Nanobody design against the G domain of Chromobacterium violaceum GTPase Era

Target, the Era-type G domain of GTPase Era: HCGFVAIVGRPNVGKSTLMNHLIGQKISITSKKSQTTRHRVTGIHTEDAAQFVFVDTPGFQTYHKGALNEALNKSVKDSLGSVDCVLFLLEAMRFTAADREVMALLPKKTPVILVVNKLDKAKDKLTLQAFIDEVTAEFEFAGVEVVSAKHGQRLAELLDQVRPHLPE

Starting nanobody, numbered sequentially along the chain: EVKLVESGGGLVQPGGSLRLSCAASGFTVSGALMGWYRQTPGKQRDLVADIASPALIDYGDSVKGRFTISRDNTKNTVYLQMNSLKPEDTAVYYCAAQPESDRDRMYWGQGTQVTVSS

The predicted pose of the binder on its target:
Amino acid sequence: HCGFVAIVGRPNVGKSTLMNHLIGQKISITSKKSQTTRHRVTGIHTEDAAQFVFVDTPGFQTYHKGALNEALNKSVKDSLGSVDCVLFLLEAMRFTAADREVMALLPKKTPVILVVNKLDKAKDKLTLQAFIDEVTAEFEFAGVEVVSAKHGQRLAELLDQVRPHLPE
Amino acid sequence: EVKLVESGGGLVQPGGSLRLSCAASGFTVSGALMGWYRQTPGKQRDLVADIASPALIDYGDSVKGRFTISRDNTKNTVYLQMNSLKPEDTAVYYCAAQPESDRDRMYWGQGTQVTVSS
């Protein structure tokens, strides 16, 4: 399996921290495959049977300054629709209007996995599950995972959910 | 009325496997924090594993990697697959439930004995 994965979410939700734990190698891409893709590769995670190519989604930061026009909105949606899997990252227990703006750009036909990032260890599971239920009532996700990007927890389980969506 | 019935305990050699089952009635397991605890004489009950959903599972440090908690919502049942069993795993194993409708209470089964010895 080899495929493109985008990580999206509002600013300061933990994307860089998650990415740093997921990639085994901080790489600028020099292969011919990277030269034929329209995506800017930010990292690669390689396993025996799978390669996860994490890509940047240009336009998201410009979009966060207030959706300026339909062309930018369409460009972001098209970019997300062209990867093999999208990881939508949320801070546990914080589902804000900014998060909903990002969610509005998520593709309907590309698998999207909800990734809930725990910033501390104090929340009980029923409270976290109620939060997840609230979010999943607003969008149909292909899967849900709760991780700790700071402590590197449950990242293998997250990759296990992504792997089936990657082409051979 | 909430009821939890454990089964699957027994005597097993070190390195062996057992599968514990907990049949629940009076609530749905998908709407609860379900768990397995174990107790040896003279000690407190220790968490072995609990589950609120496939995304929200925890294991005790001593069983991580060897035990797997799961649930079957159609049978309203929770399982504990116990692999690579050690003499230290010998205990009474209790199914526990914290339903969302009664989040301040922990409900317990009667327990099932697991004995690991040669």
């Amino acid at each position: 399996h080899c495929g493109f994965v985008a990580i999206v979410g509002r600013p300061n939700v933990g994307k860089s921290t998650l990415m740093n734990h997921l990639i085994g190698q901080k790489i600028s891409i020099t292969s011919k495959k990277s030269q034929t893709t329209r995506h800017r590769v930010t990292g690669i995670h390689t396993e025996d049977a799978a390669q996860f190519v994490f890509v940047d989604t240009p336009g998201f930061q410009t979009y966060h300054k207030g959706a300026l026009n339909e062309a930018l909105n369409k460009s972001v949606k098209d970019s997300l629709g062209s990867v093999d899997c999208v990881l939508f990252l949320l801070e546990a227990m914080r589902f804000t209007a900014a998060d909903r703006e990002v969610m509005a750009l998520l593709p309907k036909k590309t698998p999207v996995i909800l990734v809930v990032n725990k910033l501390d260890k104090a929340k009980d599971k029923l409270t976290l599950q109620a939060f997840i239920d609230e979010v999943t009532a607003e969008f149909e996700f292909a899967g849900v995972e709760v991780v700790s990007a700071k402590h590197g927890q449950r990242l293998a389980e997250l990759l296990d959910q992504v792997r089936p969506h990657l082409p051979e | 009325e909430v009821k939890l019935v454990e089964s699957g305990g027994g005597l097993v050699q070190p390195g062996g496997s057992l599968r514990l089952s907990c049949a629940a009635s009076g609530f749905t397991v998908s709407g609860a924090l379900m768990g397995w605890y174990r107790q040896t004489p003279g000690k407190q009950r220790d968490l072995v594993a609990d589950i609120a959903s496939p995304a929200l599972i925890d294991y005790g440090d001593s069983v991580k990697g060897r035990f797997t908690i799961s649930r079957d919502n159609t049978k309203n049942t929770v399982y504990l697959q116990m692999n690579s069993l050690k003499p230290e795993d010998t205990a009474v194993y209790y199914c526990a439930a914290q339903p969302e409708s009664d989040r301040d209470r922990m409900y317990w089964g009667q327990g099932t004995q697991v004995t690991v010895s040669s």

All structures and binding outcomes here are computational predictions, and none has been measured.

1. P54->E/D58->Q is strongly disfavored by the calculation against the starting nanobody, which remains the working design. Both changes lie in CDR2, where P54 makes a backbone hydrogen bond to target R154 and D58 forms a salt bridge with target K125. Glutamine lacks the charge for that bridge, which may explain the loss. The candidate has no reliable binding pose, however, and the two effects cannot be separated.

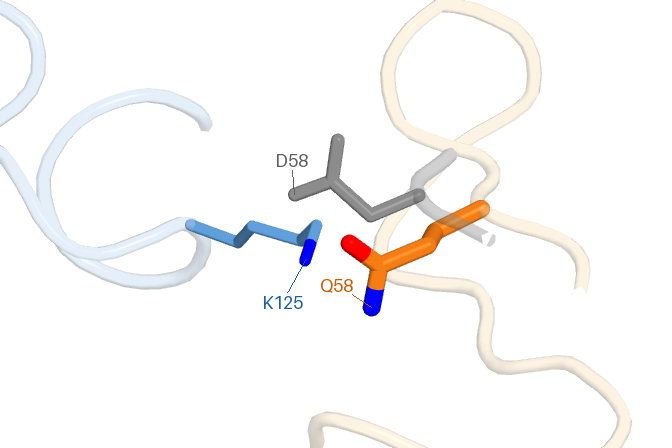
D58->Q beside target K125, with the old side chain in gray, the new one in orange and the target in blue. Dashes in these pictures mark polar contacts in a single prediction; the description keeps to bonds found in a majority of the models.

2. L33->R/A52->Y/D58->E is also heavily disfavored. In the working design, all three positions lie against target K125, and L33 of CDR1 also touches target L126. Arginine could repel the lysine, tyrosine could crowd it, and the longer glutamate could misplace the salt bridge. These remain guesses, since the nanobody cannot be placed with confidence.

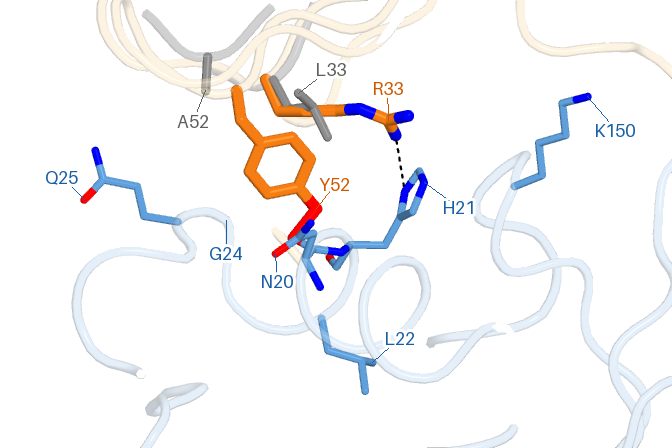
A52->Y and L33->R, with the old binder overlaid on the new pose near target N20, H21, L22, G24, Q25 and K150.

3. I57->D comes out neutral and is not adopted. The CDR2 isoleucine only grazes target K125 and R154, whereas aspartate forms a salt bridge with R154. Binder L56 gains contact with target I132, but binder A52 and L56 lose their packing against target K125, and binder Q98 leaves target L126. These losses may cancel the value of the new charge pair.

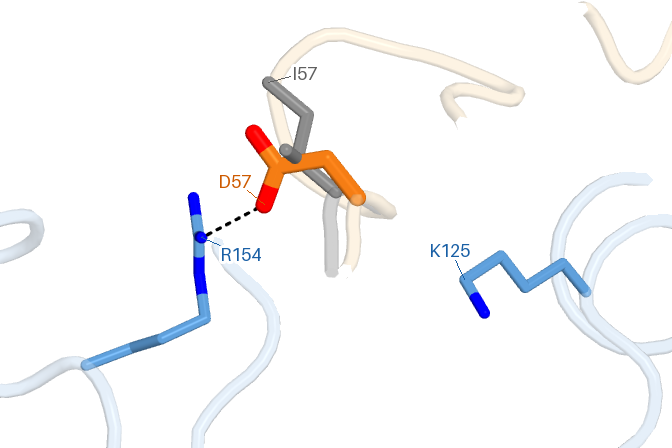
I57->D with target K125 and R154.

4. The calculation strongly disfavors S53->T/A55->V/D58->E. Before these CDR2 changes, S53 hydrogen bonds to target Q129, A55 rests on the target strand at V144 and E145, and D58 pairs with target K125. Afterward there is no dependable pose. Each change is conservative but adds bulk, so a close-fitting loop may be unable to absorb them together.

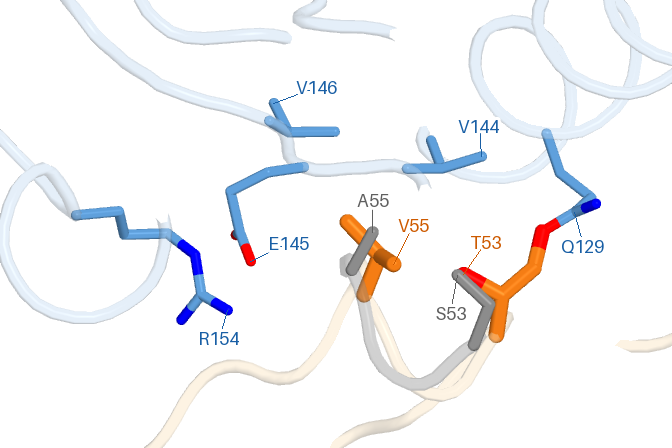
A55->V and S53->T among target Q129, V144, E145, V146 and R154.

5. D58->G/Q98->W is disfavored by a wide margin. Glycine removes the side chain that pairs with target K125, while tryptophan puts a large ring where Q98 of CDR3 meets target L126. The resulting pose is too uncertain to interpret. Every candidate that alters D58 fares badly, which suggests the aspartate matters, though it is never changed alone.

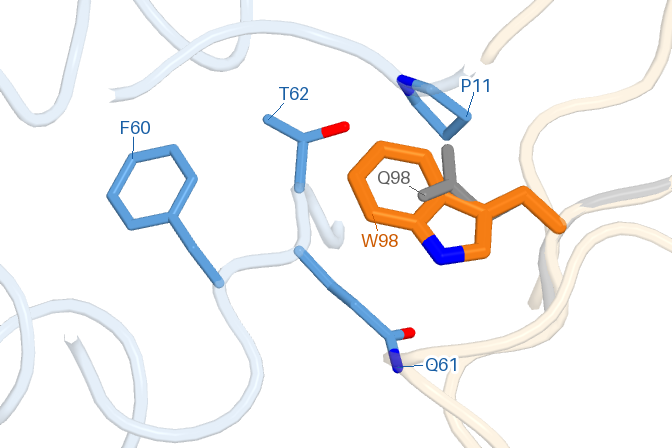
Q98->W, with the old binder superimposed on the new pose near target P11, F60, Q61 and T62.

6. A52->V/P54->K/Q98->R is slightly favored and becomes the working design. Where A52 touches only target K125, valine also reaches L126 and Q129 on the same helix. In CDR3, R98 keeps the contact with target L126 and adds a salt bridge to target D124. Against these gains, K54 only brushes target R154 where proline made a backbone hydrogen bond, and binder A55 loses contact with target E145. The added packing and charge pair plausibly outweigh the losses, but no single change can be credited.

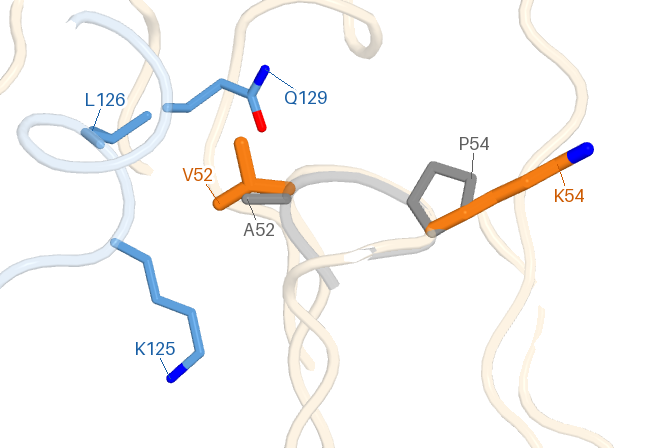
A52->V and P54->K with target K125, L126 and Q129.

7. A55->F is disfavored against the new working design. Alanine touches target V144, and phenylalanine touches both V144 and E145, so the contacts alone do not explain the decline. The ring may be too large for the space against this strand, or poorly matched to the charged glutamate.

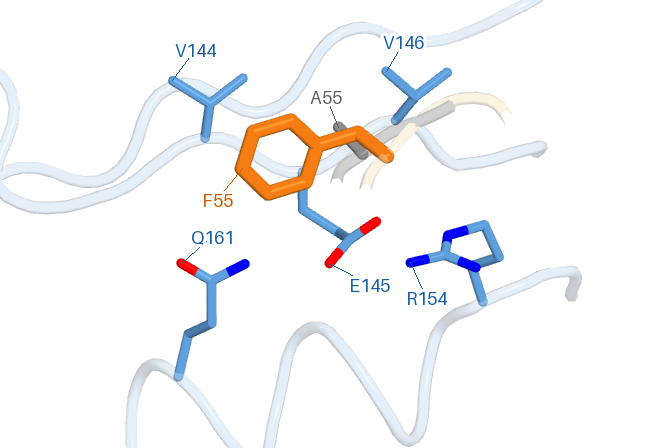
A55->F with target V144, E145, V146, R154 and Q161.

8. The calculation likewise disfavors L33->N/A55->Y. N33 retains the contact with target L126, and Y55 reaches target I132 as well as V144. Elsewhere, binder D50 loses its packing and salt bridge with target K125, and binder R98 loses its bridge to target D124. A large ring at 55 may shift the nanobody enough to part these charges, which would fit the phenylalanine result, although the polar residue at 33 could also contribute.

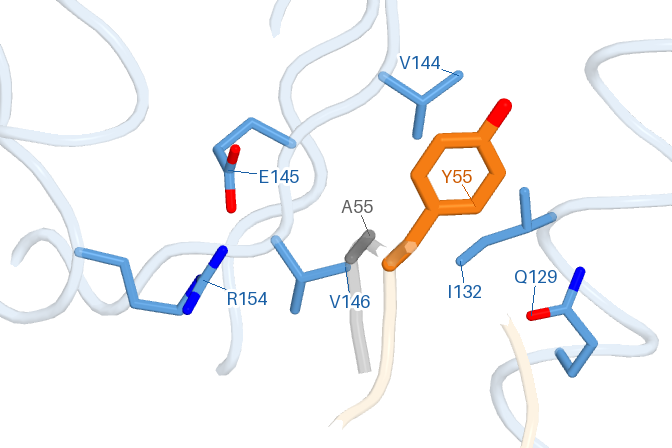
A55->Y with target Q129, I132, V144, E145, V146 and R154.

9. D50->Q/S53->N is sharply disfavored. These CDR2 positions supply a salt bridge to target K125 and a hydrogen bond to target Q129, respectively. Glutamine gives up the negative charge, and asparagine hydrogen bonds with a different reach and geometry from serine. Either could upset the fit against the helix, but no trustworthy pose is available to show how.

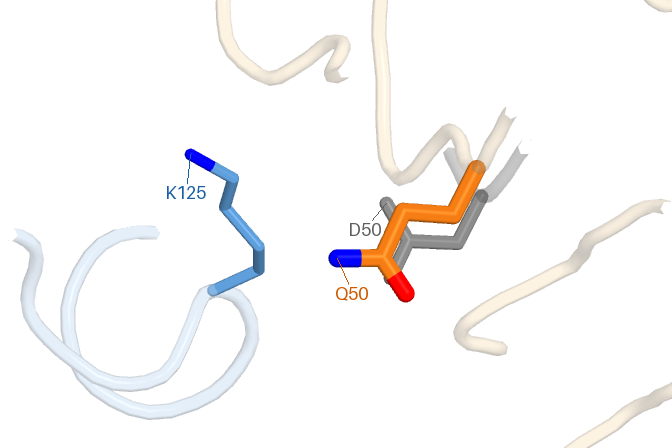
D50->Q beside target K125.

10. R103->T makes no appreciable difference, and the working design stays as it is. The CDR3 arginine lies against target L126 and hydrogen bonds to target T127. Threonine makes no consistent contact, while binder S101 picks up packing against L126. The arginine's contacts therefore seem dispensable, perhaps because another part of the loop can stand in.

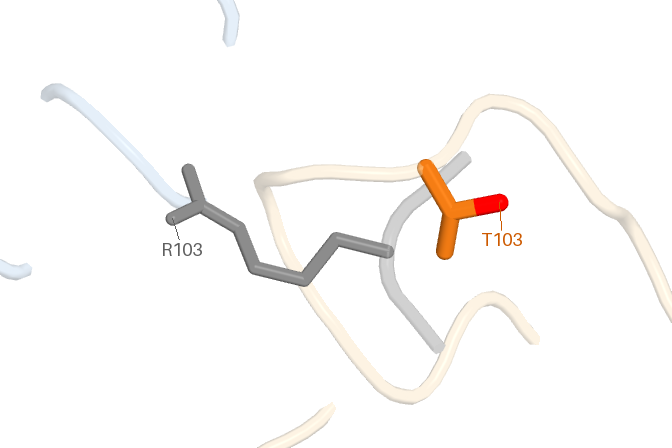
R103->T, with the old binder overlaid on the new pose and no target residue near enough to draw.

11. I57->D is favored this time and joins the working design. As in candidate 3, a glancing contact with target R154 becomes a salt bridge. Here the earlier packing losses do not recur, and binder A55 regains contact with target E145. The changes from candidate 6 may hold the nanobody so that the aspartate can reach its partner at no cost. A neutral change can thus be worth revisiting once its surroundings differ.

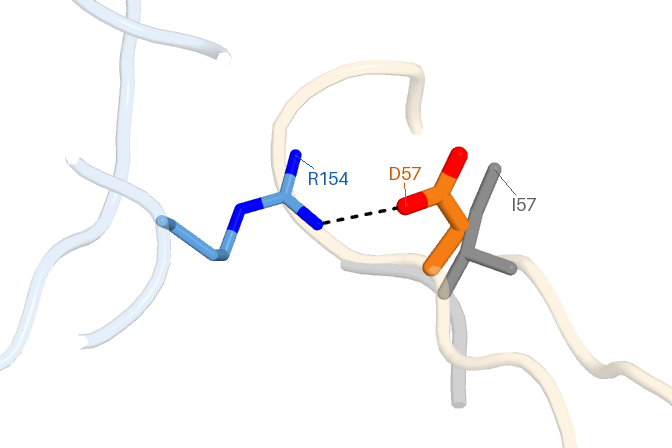
I57->D beside target R154.

12. E100->P/R103->P is slightly favored, and both changes are carried forward. Position 100 of CDR3 has no consistent target contact before or after, and position 103 goes from packing against target L126 to merely skimming it. These contacts do not account for the gain. Proline restricts the backbone, so the pair might steady the loop in a useful shape.

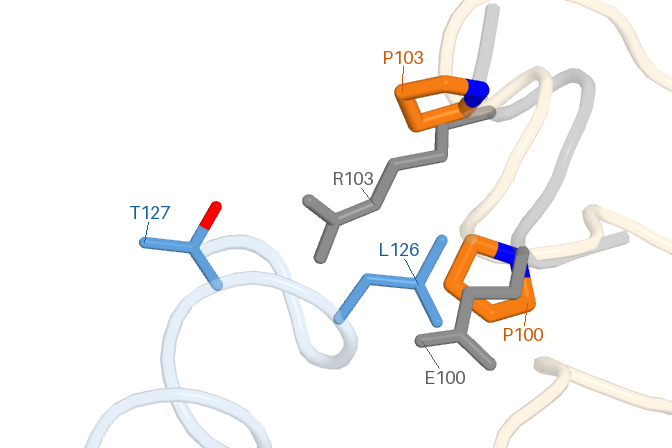
R103->P and E100->P with target L126 and T127.

13. The calculation heavily disfavors A32->S/V52->L/A55->P. In CDR1, S32 loses alanine's faint contact with target L126. L52 keeps target K125 but trades Q129 for L126, and P55 still lies on target V144 and E145. Binder L56 and D57 gain backbone hydrogen bonds to target K125 and R154, respectively. However, R154 loses both its salt bridge with binder D57 and the backbone hydrogen bond that binder K54 makes in the current working design. A larger residue at 52 or a rigid one at 55 may reshape CDR2 at the expense of these interactions.

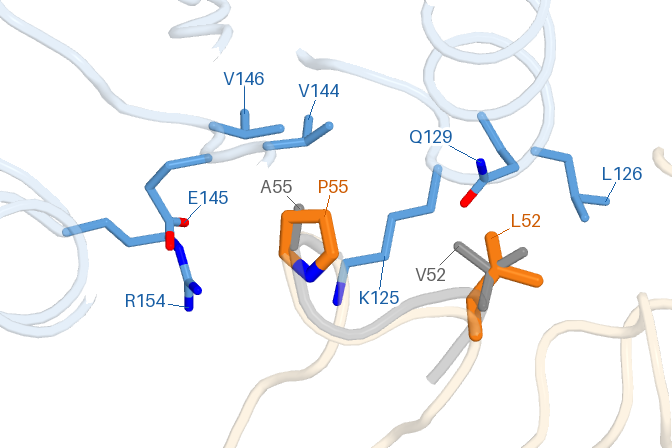
A55->P and V52->L with target K125, L126, Q129, V144, E145, V146 and R154.

14. L33->I/S53->L is strongly disfavored. L33 normally lies against target K125 and L126, and S53 hydrogen bonds to target Q129. A leucine side chain at 53 is bulkier and cannot make that bond, while isoleucine at 33 moves the branch closer to the backbone. With no reliable pose, the loss cannot be assigned to either.

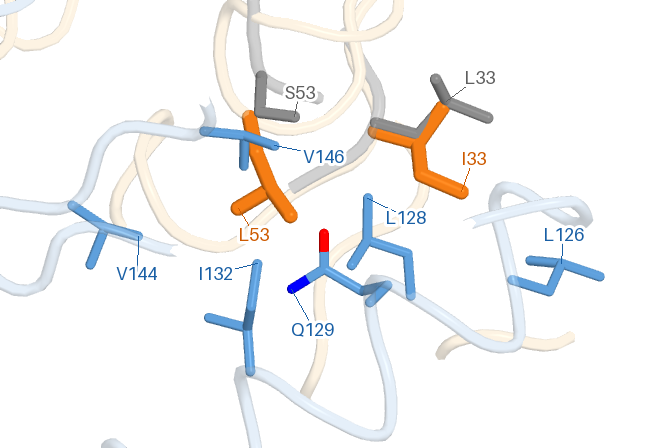
S53->L and L33->I, with the old binder superimposed on the new pose near target L126, L128, Q129, I132, V144 and V146.

The best design overall is candidate 12, carrying A52->V/P54->K/I57->D/Q98->R/E100->P/R103->P. The calculation favors it by a large margin over the start, with moderate confidence in its predicted interface.

Final nanobody: EVKLVESGGGLVQPGGSLRLSCAASGFTVSGALMGWYRQTPGKQRDLVADIVSKALDDYGDSVKGRFTISRDNTKNTVYLQMNSLKPEDTAVYYCAARPPSDPDRMYWGQGTQVTVSS

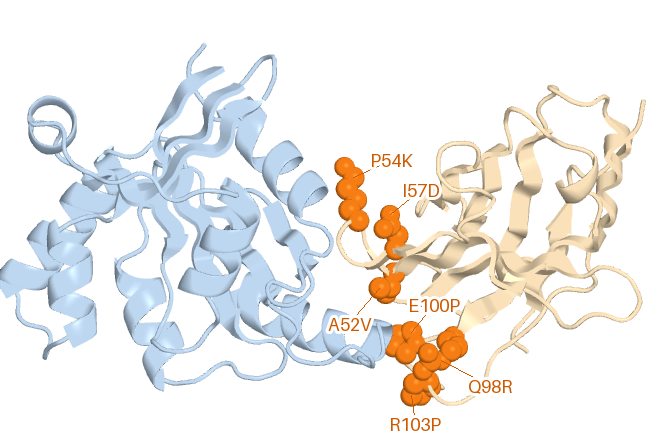
The whole final complex, with the target in pale blue, the binder in pale orange and side chains that differ from the start as orange spheres.

The predictions favor a binder that covers the target helix around K125, L126 and Q129 and the strand at V144 to V146, mostly through CDR2, while matching the nearby charges. That means aspartate at binder position 50 for target K125, aspartate at 57 for target R154, and arginine at 98 for target D124. Only D57 is supported by an isolated change, and its benefit depends on the rest of the design. Packing comes from the modest aliphatic side chains of binder L33, V52, A55 and the unvaried L56, while the small, polar S53 hydrogen bonds to target Q129. Binder position 54 contributes a backbone hydrogen bond, and 100 and 103 accept proline together.

The predictions argue against aromatic rings at binder position 55. Less certainly, because the evidence comes from combined changes, they also argue against going larger than valine at 52, enlarging S53, neutralizing D50, or replacing L33 or D58, even though D58 is not among the final design's main contacts.